The target is a DUF3889 domain-containing protein from Bacillaceae. Its binding site spans a largely hydrophobic stretch near the N-terminus, the helix that follows, and a strand bearing acidic and aromatic side chains.

Target sequence: MKLLRTVPFLLLIGIFYWTIGVQAQIPPYAKWGQVAMKETKERYPNADIIDYHHIGRDTGTSTSTEKFKLWLKEDTREFGLLITITFDKQTEEIIDITSGETTRQQYNRV

The starting minibinder, 94 residues long: MEGLSPRELGKLFMEEVAEAIGEDAPIEELFDYAMERYAFYQFKMEEAGYSEEEVKEALFIYQKLYARELLRRMAYRGFSPEEAERFLRELLGE

Computed backbone of the complex, before any changes:
Amino acid sequence: MKLLRTVPFLLLIGIFYWTIGVQAQIPPYAKWGQVAMKETKERYPNADIIDYHHIGRDTGTSTSTEKFKLWLKEDTREFGLLITITFDKQTEEIIDITSGETTRQQYNRV
Amino acid sequence: MEGLSPRELGKLFMEEVAEAIGEDAPIEELFDYAMERYAFYQFKMEEAGYSEEEVKEALFIYQKLYARELLRRMAYRGFSPEEAERFLRELLGE
Repeated sequence: MKLLRTVPFLLLIGIFYWTIGVQAQIPPYAKWGQVAMKETKERYPNADIIDYHHIGRDTGTSTSTEKFKLWLKEDTREFGLLITITFDKQTEEIIDITSGETTRQQYNRV
Repeated sequence: MEGLSPRELGKLFMEEVAEAIGEDAPIEELFDYAMERYAFYQFKMEEAGYSEEEVKEALFIYQKLYARELLRRMAYRGFSPEEAERFLRELLGE
């Protein structure tokens, strides 16, 4: 009984790894997440980024945006940071990066 | 994080994900969260000074462990191999 279930698990692990692949397991917005976190460290060099979430994407005619929320700890305070990255859809060149600080309540709504 | 090997970090990342996404949560929630955390763990390792190769090793181990956990939860819920494959393809948007 248990031997039969063990064999399917091993086969599924192989199928999962083959089907998904390392590159396919990375969400499309992940490169922009790296951009967001690196930009945040430039703007807040003394803050720790203690959490990170992708919260949305808007697609325009020639540009797209990716939106993230980060939770920062800077010395005596913790706060949220909303980051929006606007880029060219075809070239993926960055057009603009904007940010705004949030309270915990605002952070939790998005 | 400092002082840990890439292998230890990969395990710790998966432990964090499994703790955050409880056993009874929808399978797609585990998948979505684990995929989201990849960028965060990569950033934190780079910030801590790990080499590109060390980061790749840790994240590879992390991906293997969350794949195993995902499959384990599917099996516990009675998925057949065929059902698990179909479900995973749908999660990838195929």

All structures and outcomes here are computed, not measured in a laboratory. Each candidate changes the template, meaning the best binder so far, and its changes carry forward only if it becomes the new template.

## Candidate 1: Four positions

In binder helix 2, F40 covers target I49 through Y52, E46 grazes target Q34, and E47 pairs with target K41. In helix 3, Q63 hydrogen-bonds to target Q25. What follows from F40V, E46P, E47R and Q63H together?

Prediction: The modelled interface deteriorates sharply, leaving no reliable pose. A lost ring, a helix-breaking proline and a reversed charge are all plausible causes, but none is isolated.

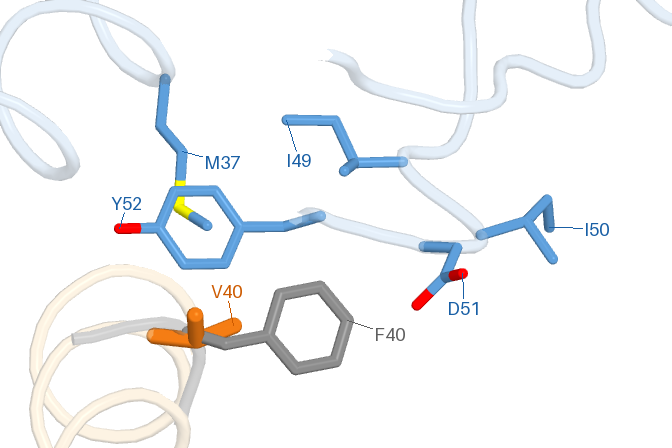
F40V, with the old side chain gray, the new one orange, and target M37 and I49 through Y52 blue. Dashes in these pictures mark polar contacts in a single prediction; the description keeps to bonds found in a majority of the models.

## Candidate 2: Position 43

Binder F43, in helix 2, rests against target M37, K38, K41 and I49. With two lysines there, what does F43E do?

Prediction: It greatly destabilizes the modelled complex, and the binder cannot be placed with confidence. This patch probably needs nonpolar bulk, since lysines offer long hydrocarbon stems as well as charge.

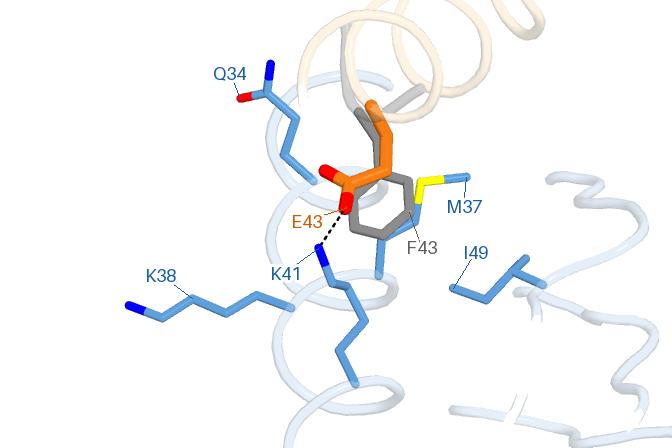
F43E beside target M37, K38, K41 and I49.

## Candidate 3: Position 71

Binder L71, in helix 3, meets target L12, I13 and F16. How does the larger ring of L71Y fare?

Prediction: Predicted affinity stays about level, and the template stands. Tyrosine touches target F9, I13 and F16 in a shifted pose, while binder A67 and L70 leave target F16. Gains and losses seem to cancel.

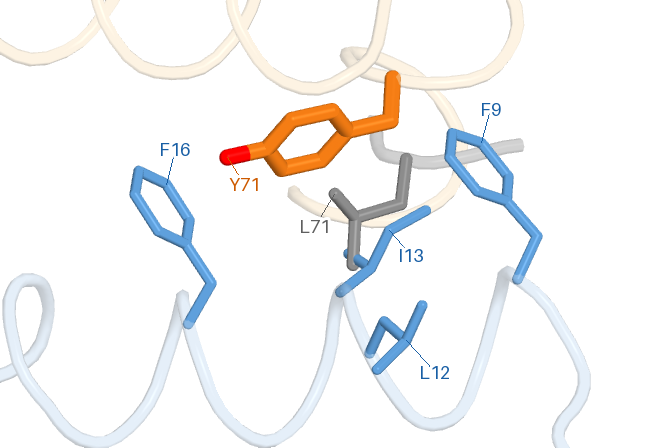
L71Y among target F9, L12, I13 and F16.

## Candidate 4: Position 37

Binder R37, in helix 2, forms a salt bridge with target D51. Does R37K, which preserves the charge, matter?

Prediction: The modelled interface improves, making this the template. Lysine keeps the bridge and adds a hydrogen bond to the backbone of target Y52, suggesting that its compact tip fits between both partners.

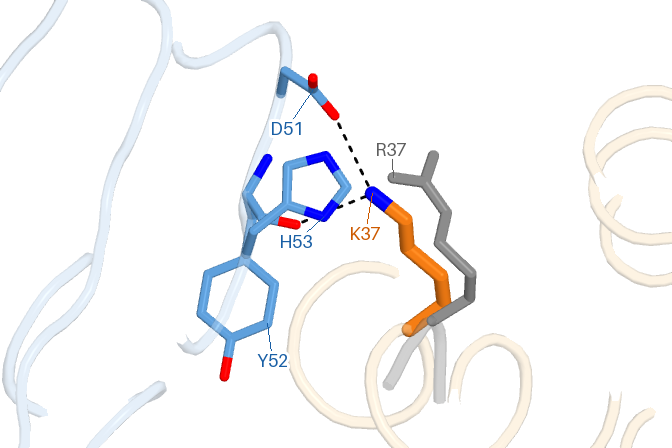
R37K beside target D51, Y52 and H53.

## Candidate 5: Position 70

Binder L70, in helix 3, leans on target F16. What happens when L70Y offers it an aromatic partner?

Prediction: The change is expected to hurt. Tyrosine finds no lasting contact, the pose moves, and binder K37 loses its backbone hydrogen bond. The ring may not fit where leucine does.

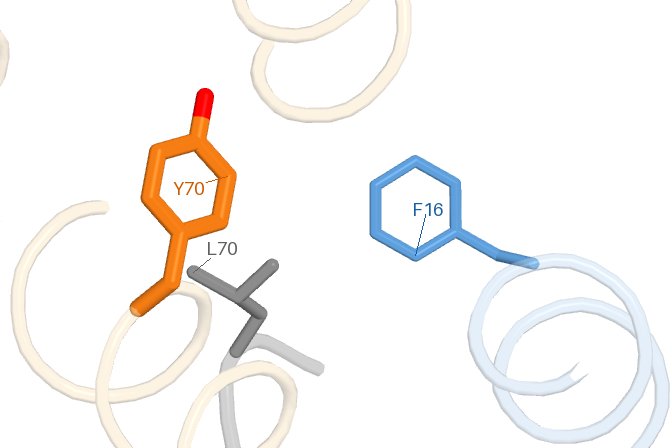
L70Y with target F16.

## Candidate 6: Helices 2 and 3

Binder A39 touches target A30, Q34 and Y52, and binder F40 covers the target strand. Binder K44 bonds to target D48 and the I49 backbone, while binder A67 touches target F16. What about A39P, F40I, K44R and A67H?

Prediction: Predicted affinity decreases steeply. P39 keeps alanine's contacts, but I40 trades target I49 and I50 for M37. R44 bonds only to the target I50 backbone, H67 meets target Y17, and binder E47 parts from target K41. The lost salt bridges may contribute, though no single change can be blamed.

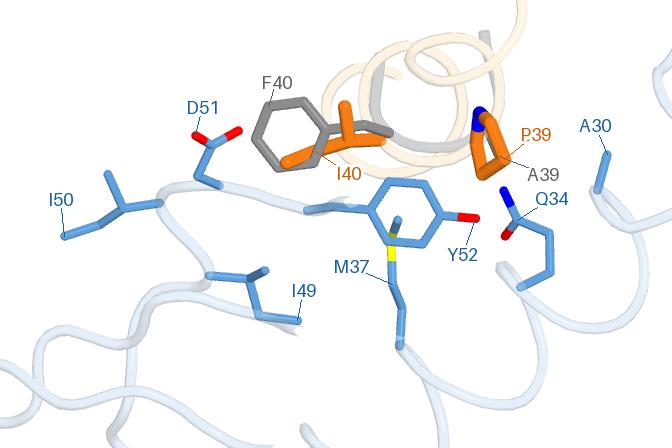
F40I and A39P against target A30, Q34, M37 and I49 through Y52.

## Candidate 7: Across three helices

Binder E46 skims target Q34 and K38, while binder A67, L71 and P81 together contact target L12, I13 and F16. How do E46H, A67K, L71H and P81I fare?

Prediction: They strongly destabilize the computed complex. The binder shifts, and none of the new residues holds a steady contact. Lysine and histidine may be too polar for the hydrophobic stretch.

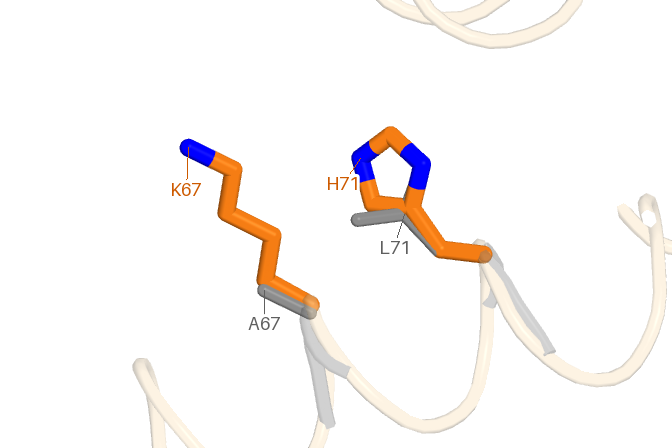
L71H and A67K, with the earlier binder superimposed on the new pose.

## Candidate 8: Position 39

Binder A39, in helix 2, sits against target A30 and Y52, its backbone hydrogen-bonded to target Q34. What does A39M do?

Prediction: Predicted affinity decreases. Methionine retains target A30 and Q34 but loses Y52, and binder K37 loses its bond to that tyrosine's backbone. The longer side chain probably crowds a close approach.

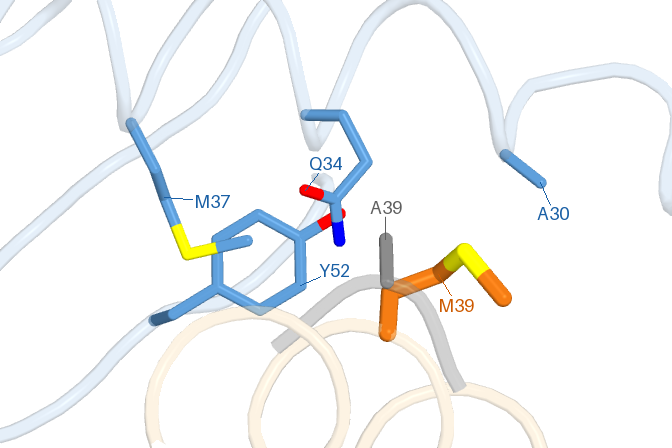
A39M amid target A30, Q34, M37 and Y52.

## Candidate 9: Positions 43 and 84

Binder F43 occupies the patch around target M37, and binder A84, in helix 4, brushes target L12. What comes of F43I with A84K?

Prediction: The pair is expected to hurt badly, and no dependable pose emerges. As with F43E, removing the ring may be responsible, but A84K could also contribute.

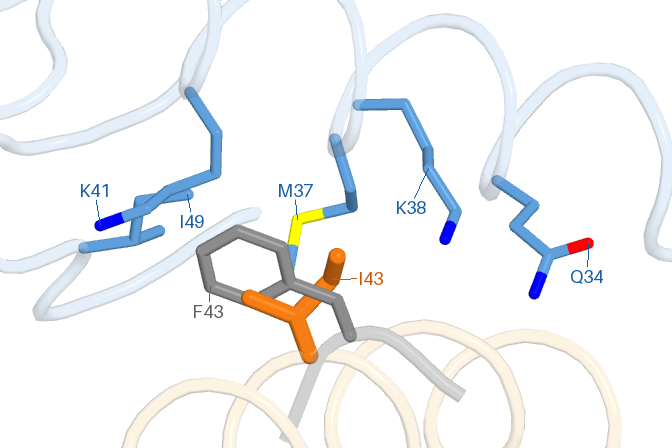
F43I near target M37, K38, K41 and I49.

## Candidate 10: Position 36

Binder E36, in helix 2, hydrogen-bonds to target H53 and the H54 backbone. What if E36M makes it nonpolar?

Prediction: The change is predicted to stabilize the complex and enters the template. Methionine lies against target Y29, H53 and H54. Packing among these rings apparently outweighs the hydrogen bonds given up.

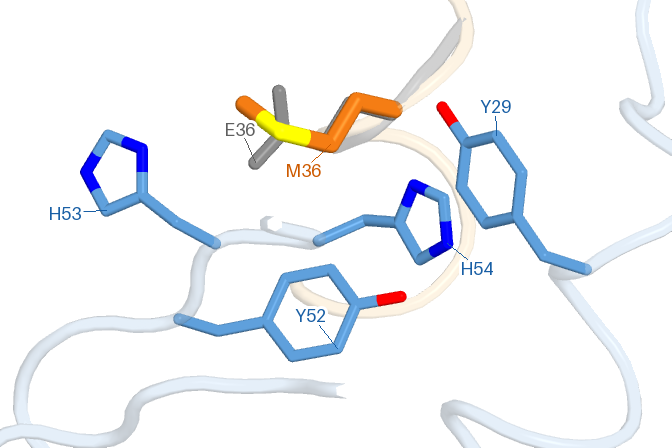
E36M among target Y29, Y52, H53 and H54.

## Candidate 11: Two lysines

In binder helix 2, K37 and K44 pair with target D51 and D48, respectively, and bond to the strand's backbone. What do K37S and K44D do?

Prediction: The modelled interface deteriorates severely, with no trustworthy pose. Serine is probably too short to replace lysine, and aspartate may repel target D48.

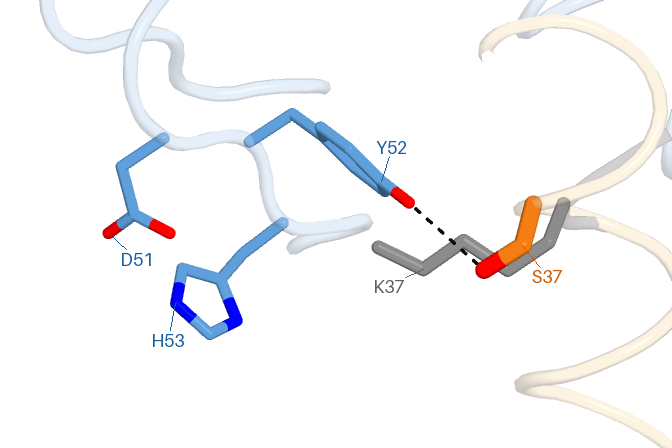
K37S alongside target D51, Y52 and H53.

## Candidate 12: Position 84

Binder A84, in helix 4, makes only glancing contact with target L12. Does A84R matter?

Prediction: Predicted affinity decreases greatly. Arginine finds no stable partner, binder M35 leaves target Q25, and binder K37 loses its backbone bond. The contacts hardly explain so large an effect, though a long, charged residue may be unwelcome near the hydrophobic stretch, consistent with A84K.

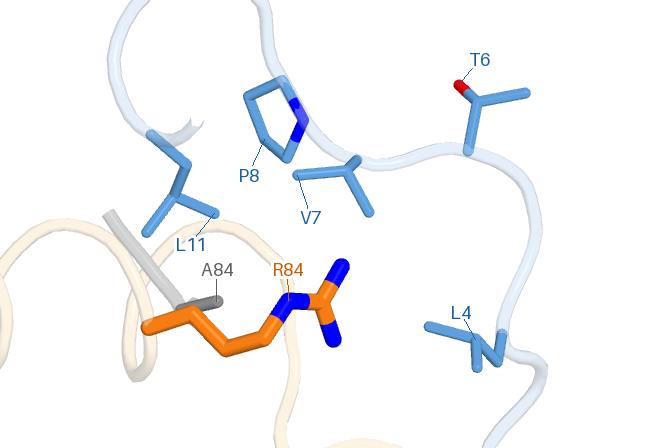
A84R near target L4, V7, P8 and L11, with the earlier binder overlaid on the new pose.

## Candidate 13: Around position 36

Binder D32 has no regular partner, M36 lies among the target's rings, A39 meets target A30 and Q34, and binder L70 grazes target F16. What about D32E, M36R, A39R and L70I?

Prediction: The set is expected to hurt greatly. In a shifted pose, R36 bridges to target D51 but leaves Y29, and binder R39 swaps target A30 for Y52. Binder I70 meets target W18, while E32 stays free. Possibly R36 competes with neighboring K37, which loses its backbone bond, and R39 adds crowding.

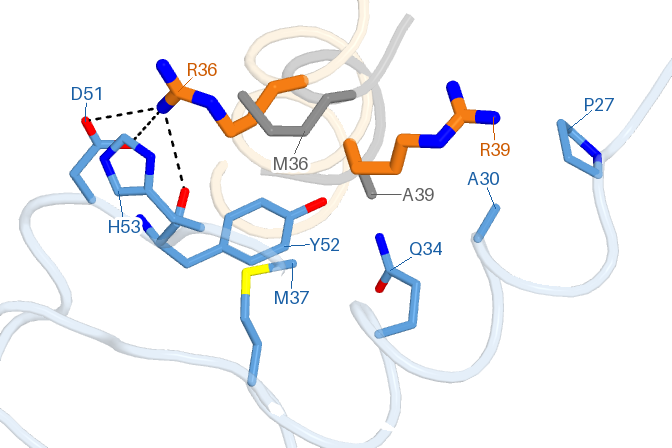
M36R and A39R with target A30, Q34, D51, Y52 and H53.

## Candidate 14: Scattered positions

Binder M35 touches target Q25 and P27, and binder K64 brushes target Y17. E16 in binder helix 1 and F79 in a loop lack steady target contacts. How do E16R, M35N, K64Q and F79W fare?

Prediction: Predicted affinity increases, and all four join the template. N35 retains only target P27, and the others have no consistent partner, so the contacts do not explain the gain.

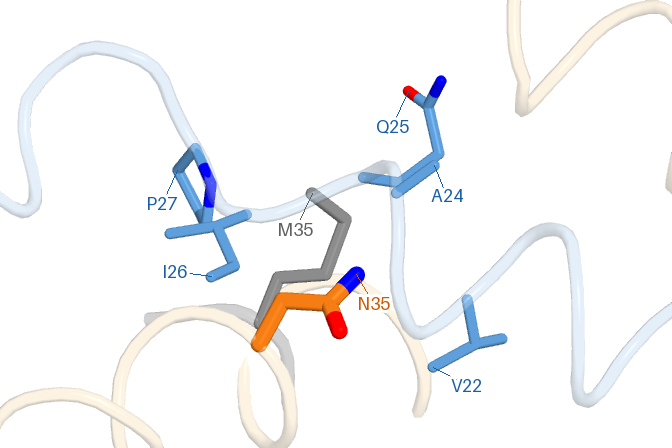
M35N beside target V22, Q25 and P27.

## Candidate 15: Positions 66 and 94

Neither Y66, in binder helix 3, nor E94, at the binder's end, steadily touches the target. What follows from Y66K and E94L?

Prediction: The modelled interface improves, giving a new template. The pose shifts, and K66 lies against target V22 and Q23 while hydrogen-bonding to the V22 and Q25 backbone. Binder Q63 gains bonds to the target backbone nearby, and binder F31 reaches target V22. L94 stays unengaged, so lysine is the likelier contributor, though it is not tested alone.

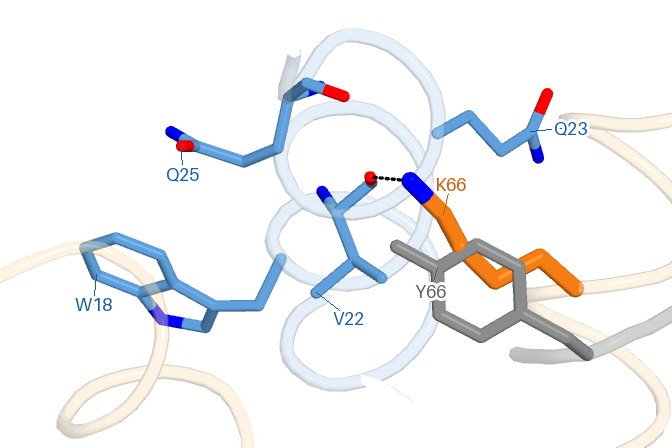
Y66K with target W18, V22, Q23 and Q25.

## Candidate 16: Positions 81 and 82

Binder P81 and E82, in helix 4, both touch target L11. What do the more hydrophobic P81I and E82F bring?

Prediction: Expected affinity is essentially unchanged, so the template stays. Both retain target L11 and I81 adds target I15, but binder K66 loses its packing against target V22, perhaps offsetting the gain.

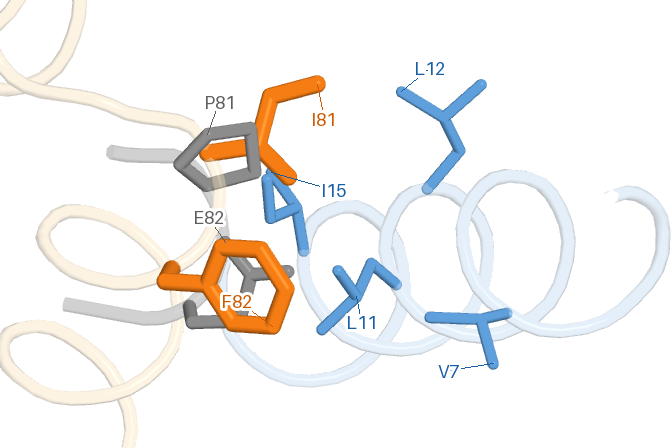
P81I and E82F near target V7, L11, L12 and I15.

## Candidate 17: Position 35

Binder N35, in helix 2, rests on target P27. What happens when N35A trims it?

Prediction: The modelled complex is about as stable as before, and the template is retained. Alanine still touches target P27 as the pose adjusts, so the amide appears dispensable.

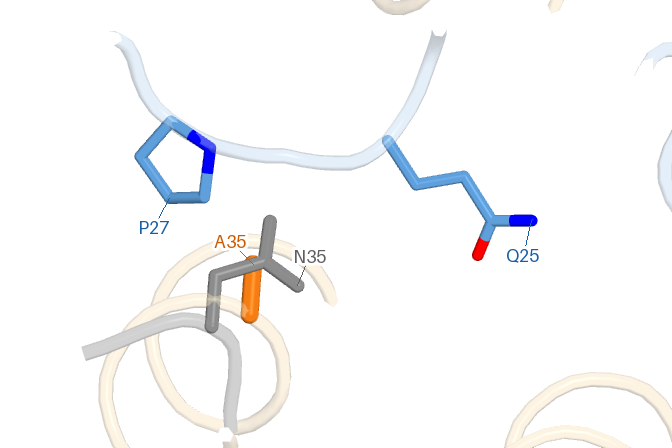
N35A beside target Q25 and P27.

## Candidate 18: Positions 36 and 39

Binder M36 now contacts target Y29, Y52, H53 and H54, while binder A39 meets target A30 and Q34. How do M36D and A39P fare?

Prediction: They are predicted to destabilize the complex. D36 keeps both target histidines and bonds to the H54 backbone but loses both tyrosines, while P39 adds packing against target Q34 and Y52. Poorer coverage of the rings, or proline straining helix 2, could be responsible.

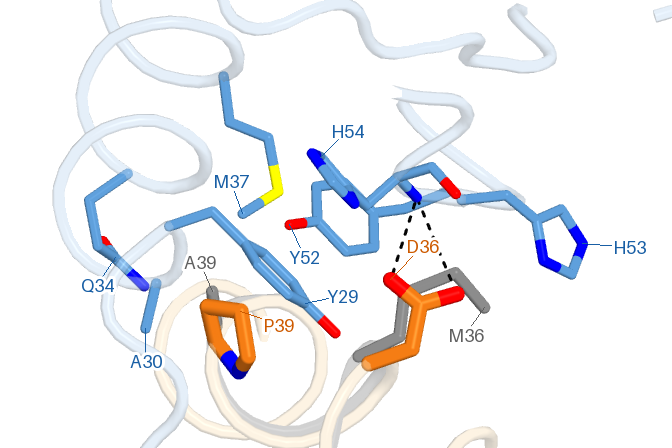
M36D and A39P among target Y29, A30, Q34, Y52, H53 and H54.

## What this target wants

The best design is candidate 15, carrying E16R, M35N, E36M, R37K, K64Q, Y66K, F79W and E94L. Its interface is confidently modelled and predicted to be far better than the starting one.

Final sequence: MEGLSPRELGKLFMERVAEAIGEDAPIEELFDYANMKYAFYQFKMEEAGYSEEEVKEALFIYQQLKARELLRRMAYRGWSPEEAERFLRELLGL

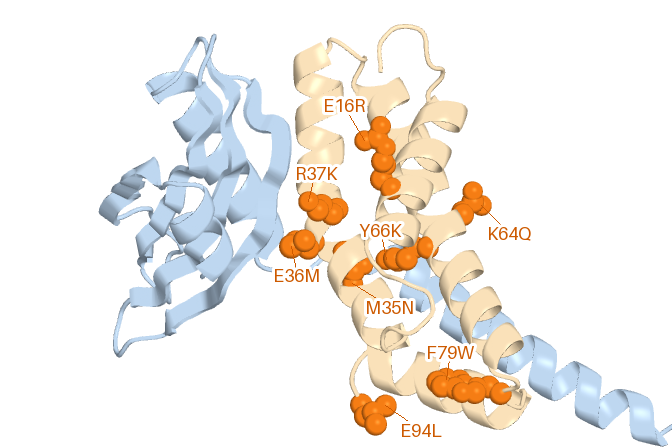
The final complex, with the target pale blue, the binder pale orange and side chains that differ from the start as orange spheres.

The predictions favor an interface built on binder helix 2: methionine at 36 among the target's rings, small alanine at 39, and phenylalanines at 40 and 43, with the evidence more direct for 43. Around these, lysines at 37 and 44 engage the target strand's aspartates and backbone, and binder E47 pairs with target K41.

In helix 3, they favor hydrogen-bond donors, Q63 and K66, facing the target backbone from V22 to Q25, and leucine over tyrosine at 70. In the final pose, helix 4 covers target W18 with residues including L88 and L92. Binder positions 35, 71, 81 and 82 tolerate some variation.

The predictions disfavor bulk at 39, glutamate at 43 and arginine at 84. Less directly, they argue against charge at 36, removing the positive charges at 37 and 44, and placing proline within helix 2.